The target, a bacterial GIY-YIG domain-containing protein, had the sequence: MIRLGSLAGYAFSGPRLLAGWAPPAEPGVYAILYKPEPERERYAVVYVGHADDLTAEGLPLRHPRAHCWTQRAGGKWRLHVATLSIPGGTRGHREMVAEELISMYTPHCNAERYDGSWREEWIL

The starting binder was an antibody Fv: VH: QVQLQESGPGLVKPSQTLSLTCSFSGFSLDDEEESVGWIRQPSGKGLEWLAHIFRTDFKFYNPSLKSRLTISKDTSKNQVSLKITSVTAADTAVYFCAHFDGEESPLDYWGQGTLVTVSS VL: DIQMTQSTSSLSASVGDRVTITCRASQSVRKYLNWYQQKPGKAVKLLIYYASKLQSGVPSRFSGSGSGTDYTLTISSLQQEDFATYFCQQLYGDHSTFGQGTKLEIK

Backbone model:
């Protein structure tokens, strides 16, 4: 379990190695993570998404943004995923959570275009 | 306790296909974090990573050898297999399989290795 | 490919000596660097991962350090059972590579 967000935050399941993770056929919010310093238990948020069906996103590594994730983390072996189920939640609820996390962490791979001046990863 | 053991043909003729099996216990490929890789060591040389497979059937291959390598798994038997086509004397080596825990300790448990000689 | 170089192929030492084995990467591997011990007839053993983390069950006389392209394995007081071959490995890129090995022999 990893907590993402401000204050108490949201309790995400994971992190799990992305390459070995099979997405469940369910709605969710997902965060793509990596460890900037492998010897420390600290994760940077590189992307936040949401889906009505997590199997429809091209996860793990056929996602449209997977090249950005890999480049930012330095390799596929370092990518992790954490997921949040919102039982009884709607698309609107998942969108609100994703927007909050994107606003807070400014994940590099959520930007319209890549540039090298991105602010650094926020670590919880 | 995690254990792995390689088995293979011992001797293979040039141009044939080399087939290896890794049998393991103490873990299952049902976990997202568990995977198995193949490494070889030619006589008097260093270690060379060959291929890796996850429970999702996601595979990584050494790019210099990718056209000759096939990795596969049989989760019901706790086995991972490697095939190398069109072998030459350069494929003579000790072949290891190893467990990978993707969270903390890559290649934390290895088999004892099996020698494969490619000779006429 | 990221090339890993262990410039010393063989090193002679005595029991009780402090031994340092070095490993250089052709580009930064950002501490995604492991150390292994290999003895004839035995399974390869992981000693150090992420450049400096000691694997469970490995004696505390083993330590790792380094960053960027330059890494070291140190044995603070060499024991009889430590005579072996030592390999570094990078797991930074998608294609993991190993150093050529350093054989530690009795002087």
């Amino acid at each position: 379990m990893i907590r993402l967000g401000s204050l108490a935050g949201y309790a995400f399941s994971g992190p799990r190695l992305l390459a070995g993770w099979a997405p469940p056929a369910e709605p969710g919010v997902y965060a793509i993570l990596y460890k900037p310093e492998p010897e420390r238990e600290r994760y940077a948020v590189v992307y936040v998404g949401h889906a009505d069906d997590l199997t429809a996103e091209g996860l793990p590594l056929r996602h449209p943004r997977a090249h950005c994730w890999t480049q930012r983390a330095g390799g596929k072996w370092r990518l992790h995923v954490a997921t949040l189920s919102i039982p009884g939640g709607t698309r609107g609820h998942r969108e609100m959570v994703a927007e909050e996390l994107i606003s807070m962490y400014t994940p590099h791979c959520n930007a319209e275009r890549y540039d090298g001046s991105w602010r650094e990863e926020w670590i919880l | 306790q995690v254990q792995l053991q390689e088995s293979g043909p011992g001797l293979v003729k040039p141009s044939q296909t080399l087939s290896l099996t890794c049998s393991f216990s103490g873990f299952s490929l049902d976990d997202e974090e568990e995977s198995v890789g193949w490494i070889r060591q030619p006589s008097g040389k260093g270690l060379e990573w060959l291929a890796h497979i996850f429970r999702t059937d996601f595979k990584f291959y050494n790019p210099s050898l990718k056209s000759r390598l096939t990795i596969s798994k049989d989760t019901s038997k706790n086995q991972v297999s490697l095939k190398i086509t069109s072998v030459t004397a350069a494929d003579t080596a000790v072949y290891f399989c190893a467990h990978f825990d993707g969270e903390e300790s890559p290649l934390d448990y290895w088999g004892q290795g099996t020698l494969v000689t490619v000779s006429s | 490919d990221i090339q890993m170089t262990q410039s010393t192929s063989s090193l002679s030492a005595s029991v009780g000596d402090r031994v340092t084995i070095t490993c250089r990467a052709s580009q930064s591997v950002r501490k995604y660097l492991n150390w292994y011990q290999q003895k004839p007839g035995k399974a390869v053993k992981l000693l150090i991962y992420y450049a400096s983390k000691l694997q469970s069950g490995v004696p505390s006389r083993f330590s790792g350090s380094g960053s960027g392209t330059d890494y070291t394995l140190t044995i603070s007081s060499l024991q009889q059972e430590d005579f072996a071959t030592y390999f570094c490995q990078q797991l930074y890129g998608d294609h993991s590579t190993f150093g050529q090995g350093t054989k530690l022999e009795i002087k």

The site consisted mostly of target loops, including the stretches from R16 to A22, K35 to E39 and G74 to R78. In the starting model, heavy H52, F54, F60 and F100 gathered around target W77, while the light chain covered target P38 and R78. Salt bridges joined heavy E32 to target R16, light K31 to target E39 and light D94 to target K76. Numbering is sequential along each chain. All structures and changes in binding described here were computed, and none was measured.

The first mutant, R to W at heavy position 55, was predicted to bind much more weakly than the starting design. This CDR-H2 arginine had hydrogen-bonded to the backbone of target G20. A rigid indole may have been unable to follow the flexible arginine to that partner, although the mutant gave no reliable pose to confirm this.

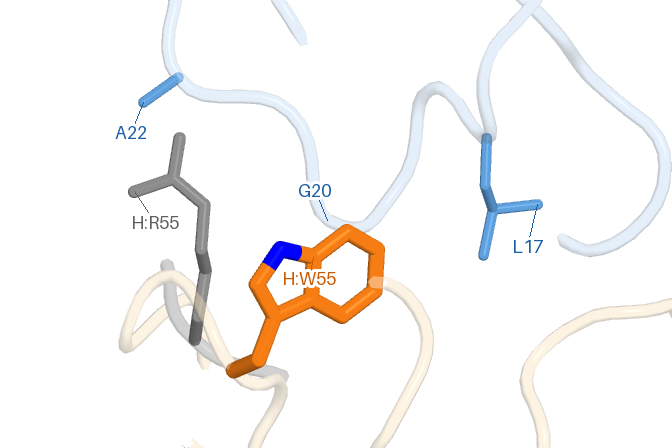
R to W at heavy position 55 is shown with target L17, G20 and A22, the old side chain in gray, the new in orange and the target residues in blue. Only one of the repeated predictions is pictured each time, with dashes for its possible hydrogen bonds; the text counts only contacts that most of the models share.

F to V at heavy position 60 also weakened predicted binding. The CDR-H2 phenylalanine had rested against target K76 and W77. The new contacts were uncertain, but the short, branched valine probably covered less of that surface.

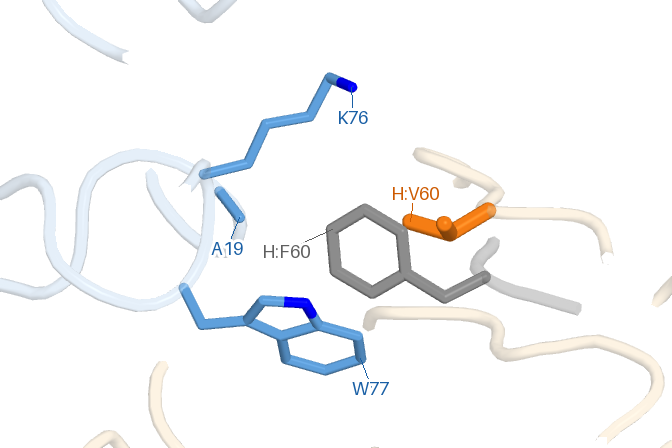
F to V at heavy position 60 is shown with target A19, K76 and W77.

With G to N at light position 93, the design was predicted to bind more tightly and became the incumbent. The CDR-L3 glycine had only grazed target G74, W77 and R78, and asparagine added similarly faint contact with G75. Elsewhere, light Y50 lost its packing on target E39, and light D94 lost its backbone hydrogen bond to target W77. These contacts did not explain the gain; replacing a flexible glycine may have steadied the loop.

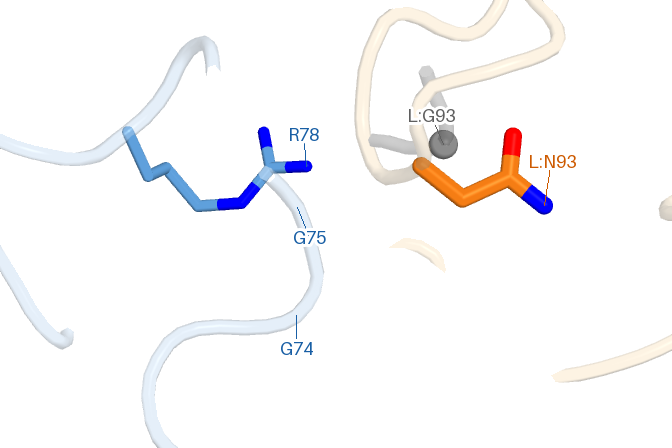
G to N at light position 93 is shown with target G74, G75 and R78.

Changing Y to H at light position 32 gave a mutant predicted to bind far more weakly than the incumbent. The CDR-L1 tyrosine had lain against target P38 and R78 and hydrogen-bonded to the backbone of target K35. The mutant could not be placed with confidence, but a smaller, more polar ring plausibly made a poorer cover for the proline and arginine.

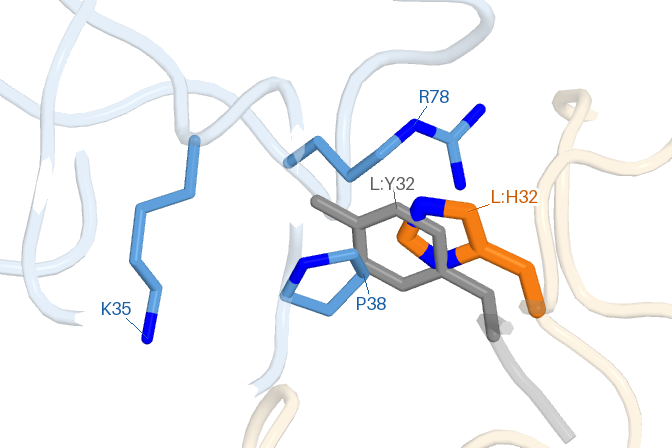
Y to H at light position 32 is shown with target K35, P38 and R78.

A heavy-chain mutant combining R to V at position 55, F to Y at position 58 and F to V at position 100 was predicted to bind much more weakly. In the incumbent, heavy R55 bonded to the target G20 backbone, heavy F58 met target A19, L61 and K76, and heavy F100 met target W77. The valines removed a hydrogen-bonding side chain and an aromatic ring, but no dependable pose emerged, and the loss could not be assigned to one mutation.

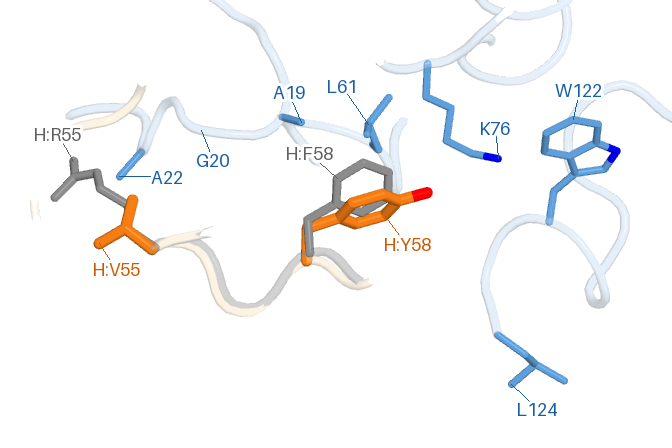
F to Y at heavy position 58 and R to V at heavy position 55 are shown with target A19, G20, A22, L61 and K76.

Y to D at light position 92 sharply weakened predicted binding. The CDR-L3 tyrosine had packed against target G74 and bonded through its own backbone to target R78. Aspartate only brushed both, and light D94 lost its packing on target G75. Although its charge complemented R78, aspartate was perhaps too short to pair with it.

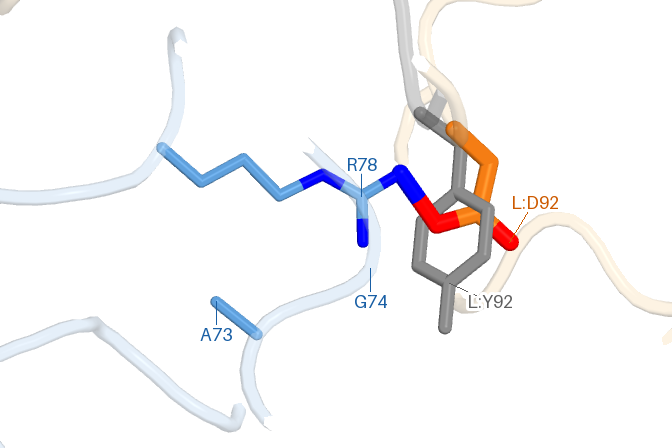
Y to D at light position 92 is shown with target A73, G74 and R78.

The mutant with F to D at heavy position 60 was predicted to bind far more weakly. No trustworthy arrangement replaced the ring's contacts with target K76 and W77. Even with a lysine nearby, stripping water from a carboxylate beside the tryptophan was probably costly.

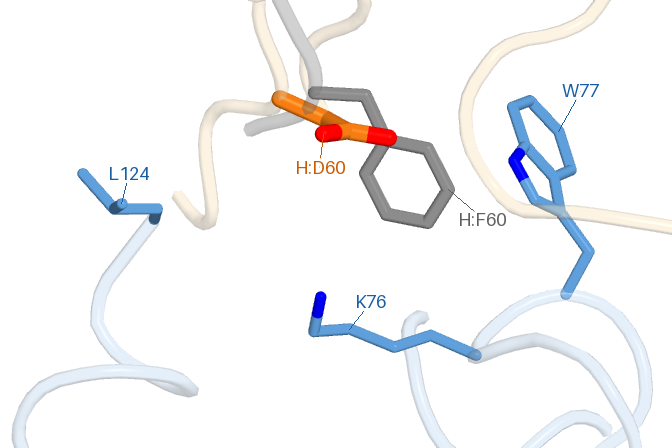
F to D at heavy position 60 is overlaid on the incumbent's pose, with target K76, W77 and L124.

Together, H to A at heavy position 52, Y to I at light position 32 and L to K at light position 91 produced a design predicted to bind much more weakly. Heavy H52 had flanked target W77, light Y32 had engaged target K35, P38 and R78, and the light L91 backbone had bonded to R78. Losing two rings or placing a positive charge near that arginine could each have contributed, but the pose was unresolved and the effects inseparable.

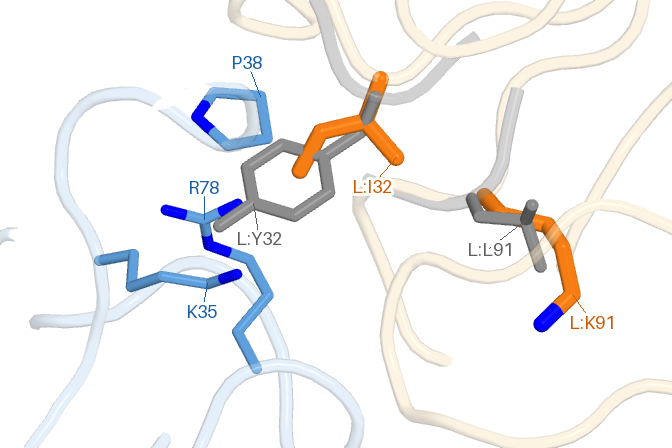
Y to I at light position 32 and L to K at light position 91 are shown with target K35, P38 and R78.

D to N at light position 94 caused a large drop in predicted binding. This CDR-L3 aspartate had packed against target G75 and K76, hydrogen-bonding to the lysine's backbone and forming a salt bridge with its side chain. The mutant's geometry was uncertain, but because asparagine is similar in size and uncharged, the result suggested that the charge mattered.

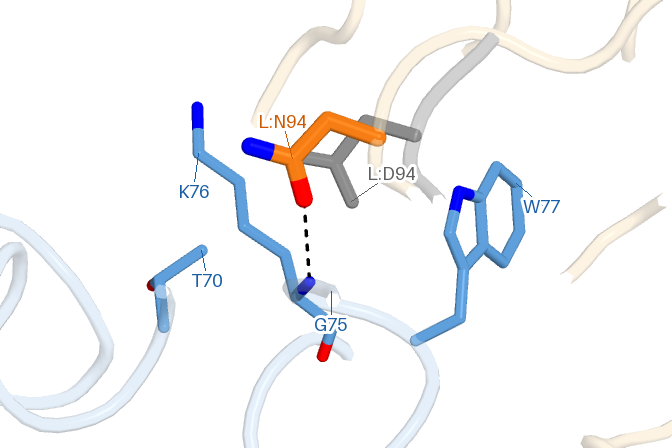
D to N at light position 94 is shown with target T70, G75, K76 and W77.

A mutant carrying F to Y at heavy position 58, F to L at heavy position 60 and Y to W at light position 32 was predicted to bind more tightly, and all three mutations were kept. Heavy Y58 stayed against target L61 and K76 but left A19, while heavy L60 only skimmed target K76. Light W32 still covered target P38 and R78, without the hydrogen bond to K35. These sparser contacts did not account for the improvement. The broader indole may have helped, but no mutation was tested alone.

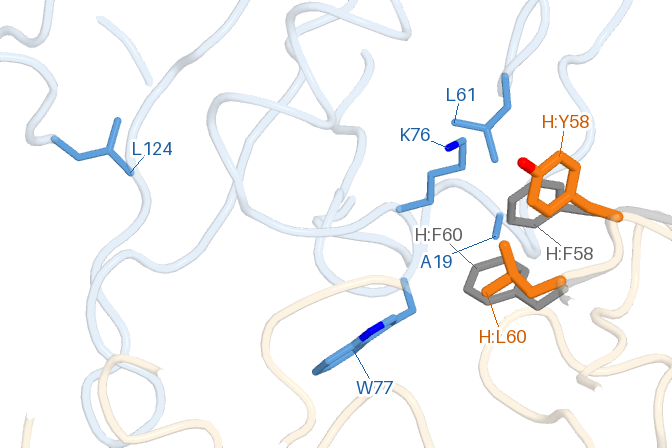
F to Y at heavy position 58 and F to L at heavy position 60 are shown with target A19, L61, K76 and W77.

With Y to E at light position 92, the design was predicted to bind about as tightly as the incumbent, which was retained. Glutamate exchanged the tyrosine's packing on target G74 and R78 for a salt bridge and a backbone hydrogen bond to R78. Light R30 gained a hydrogen bond to the target A73 backbone but approached the like-charged R78, and light N93 lost a backbone bond to target W77. Glutamate apparently had the reach that aspartate had lacked in an earlier background, yet gains and losses seemed to cancel.

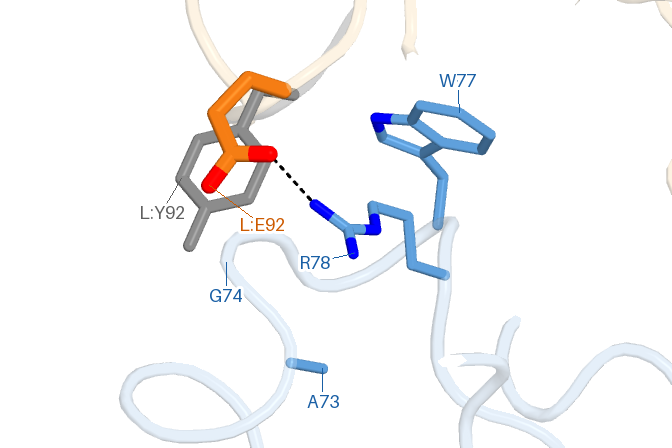
Y to E at light position 92 is shown with target A73, G74, W77 and R78.

N to H at light position 93 yielded a mutant predicted to bind more weakly. In this incumbent, the asparagine's backbone hydrogen-bonded to target W77, whereas histidine leaned on target G74 instead. The bulkier ring may have shifted the loop away from that bond.

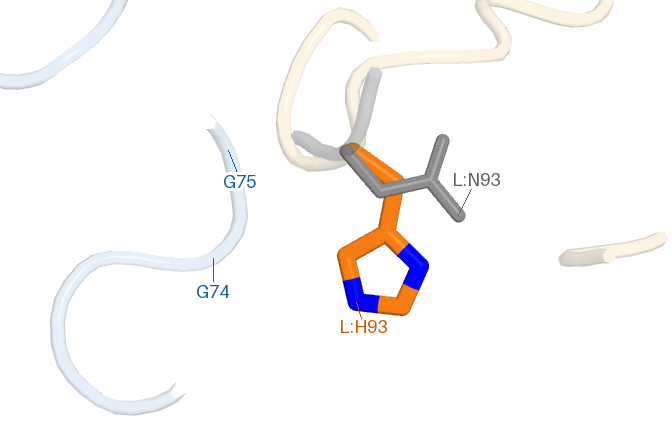
N to H at light position 93 is shown with target G74 and G75.

After F to L at heavy position 54, predicted binding was far weaker. This CDR-H2 ring had spanned target L17, A19 and W77, linking two stretches of the site. No convincing pose was found for leucine, but the result implied that hydrophobicity alone could not replace a broad, flat ring.

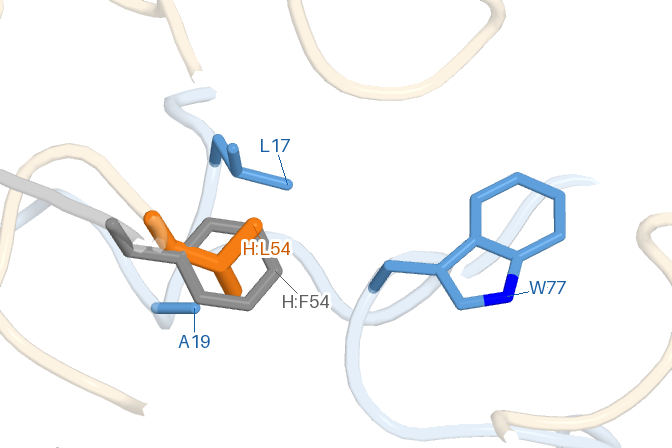
F to L at heavy position 54 is overlaid on the incumbent's pose, with target L17, A19 and W77.

The mutant with L to F at heavy position 107 was predicted to bind more tightly and became the incumbent. The CDR-H3 leucine had made no consistent target contact, whereas phenylalanine reached target W77. Light W32 also gained packing on target K35. The added ring probably filled out the aromatic enclosure around the target tryptophan.

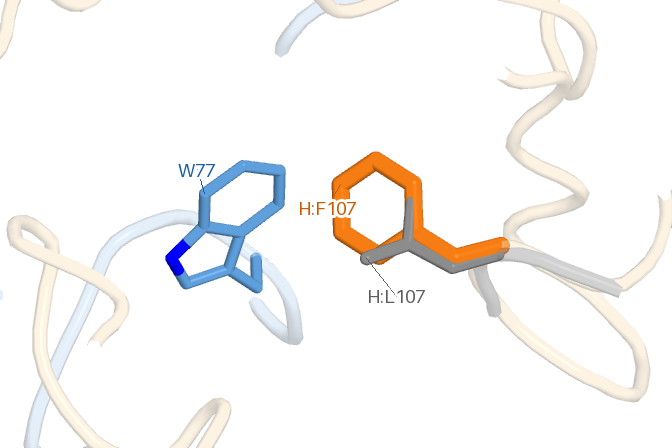
L to F at heavy position 107 is shown with target W77.

G to V at heavy position 102 greatly weakened predicted binding. The CDR-H3 glycine had lightly touched target L17 and H80. Valine packed against L17, but packing was lost between heavy E32 and target W21, heavy W49 and target W77, and heavy R55 and target G20. The extra bulk appeared to gain a local contact by displacing the heavy chain elsewhere.

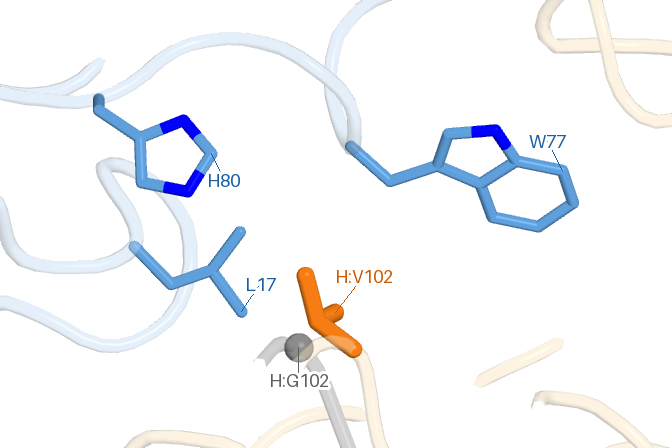
G to V at heavy position 102 is shown with target L17, W77 and H80.

With D to N at heavy position 101, the design was predicted to bind more tightly, and the mutation was kept. Neither residue contacted the target consistently, so direct interactions offered no explanation. Removing the charge may have favored a suitable CDR-H3 conformation.

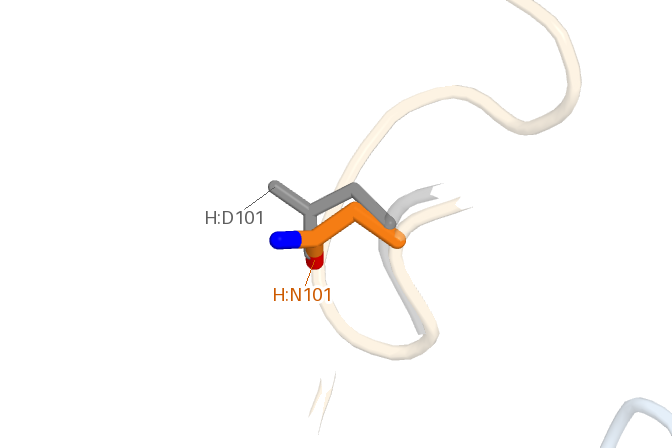
D to N at heavy position 101 is shown, with no target residue close enough to be drawn.

This last mutant was the best design overall and was predicted to bind much more tightly than the start. It carried heavy Y58, L60, N101 and F107 with light W32 and N93, giving the sequence: VH: QVQLQESGPGLVKPSQTLSLTCSFSGFSLDDEEESVGWIRQPSGKGLEWLAHIFRTDYKLYNPSLKSRLTISKDTSKNQVSLKITSVTAADTAVYFCAHFNGEESPFDYWGQGTLVTVSS VL: DIQMTQSTSSLSASVGDRVTITCRASQSVRKWLNWYQQKPGKAVKLLIYYASKLQSGVPSRFSGSGSGTDYTLTISSLQQEDFATYFCQQLYNDHSTFGQGTKLEIK

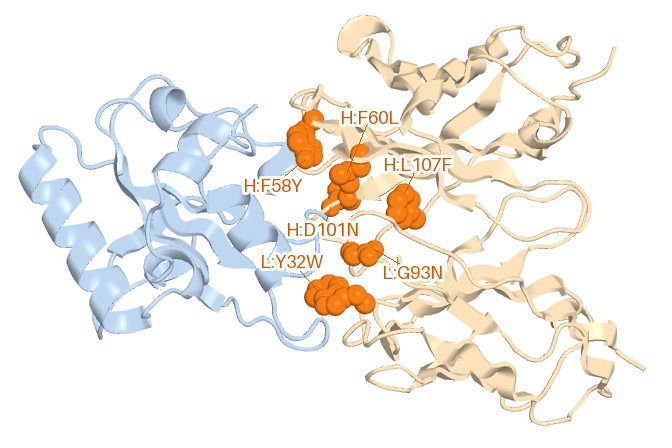
The final complex is shown with the target in pale blue, the binder in pale orange and the side chains that differ from the start as orange spheres.

Overall, the predictions favored a largely aromatic enclosure for target W77, formed by heavy W49, H52, F54, L60, F100 and F107 with light L91. Phenylalanine was preferred over leucine at both heavy 54 and 107. Around this center, the favored design placed a large aromatic at light 32 over target P38 and R78, a negative charge at light 94 against target K76, and arginine at heavy 55 beside the target G20 backbone. The backbone of light 91 to 93 bonded to target W77 and R78, with tyrosine or glutamate acceptable at light 92 and asparagine preferred at light 93. Heavy E32 and light K31 kept their salt bridges, though neither was varied, and asparagine was favored over aspartate at heavy 101. The predictions argued against valine or aspartate at heavy 60, tryptophan at heavy 55, histidine at light 32 or 93, aspartate at light 92, loss of the charge at light 94 and added bulk at heavy G102.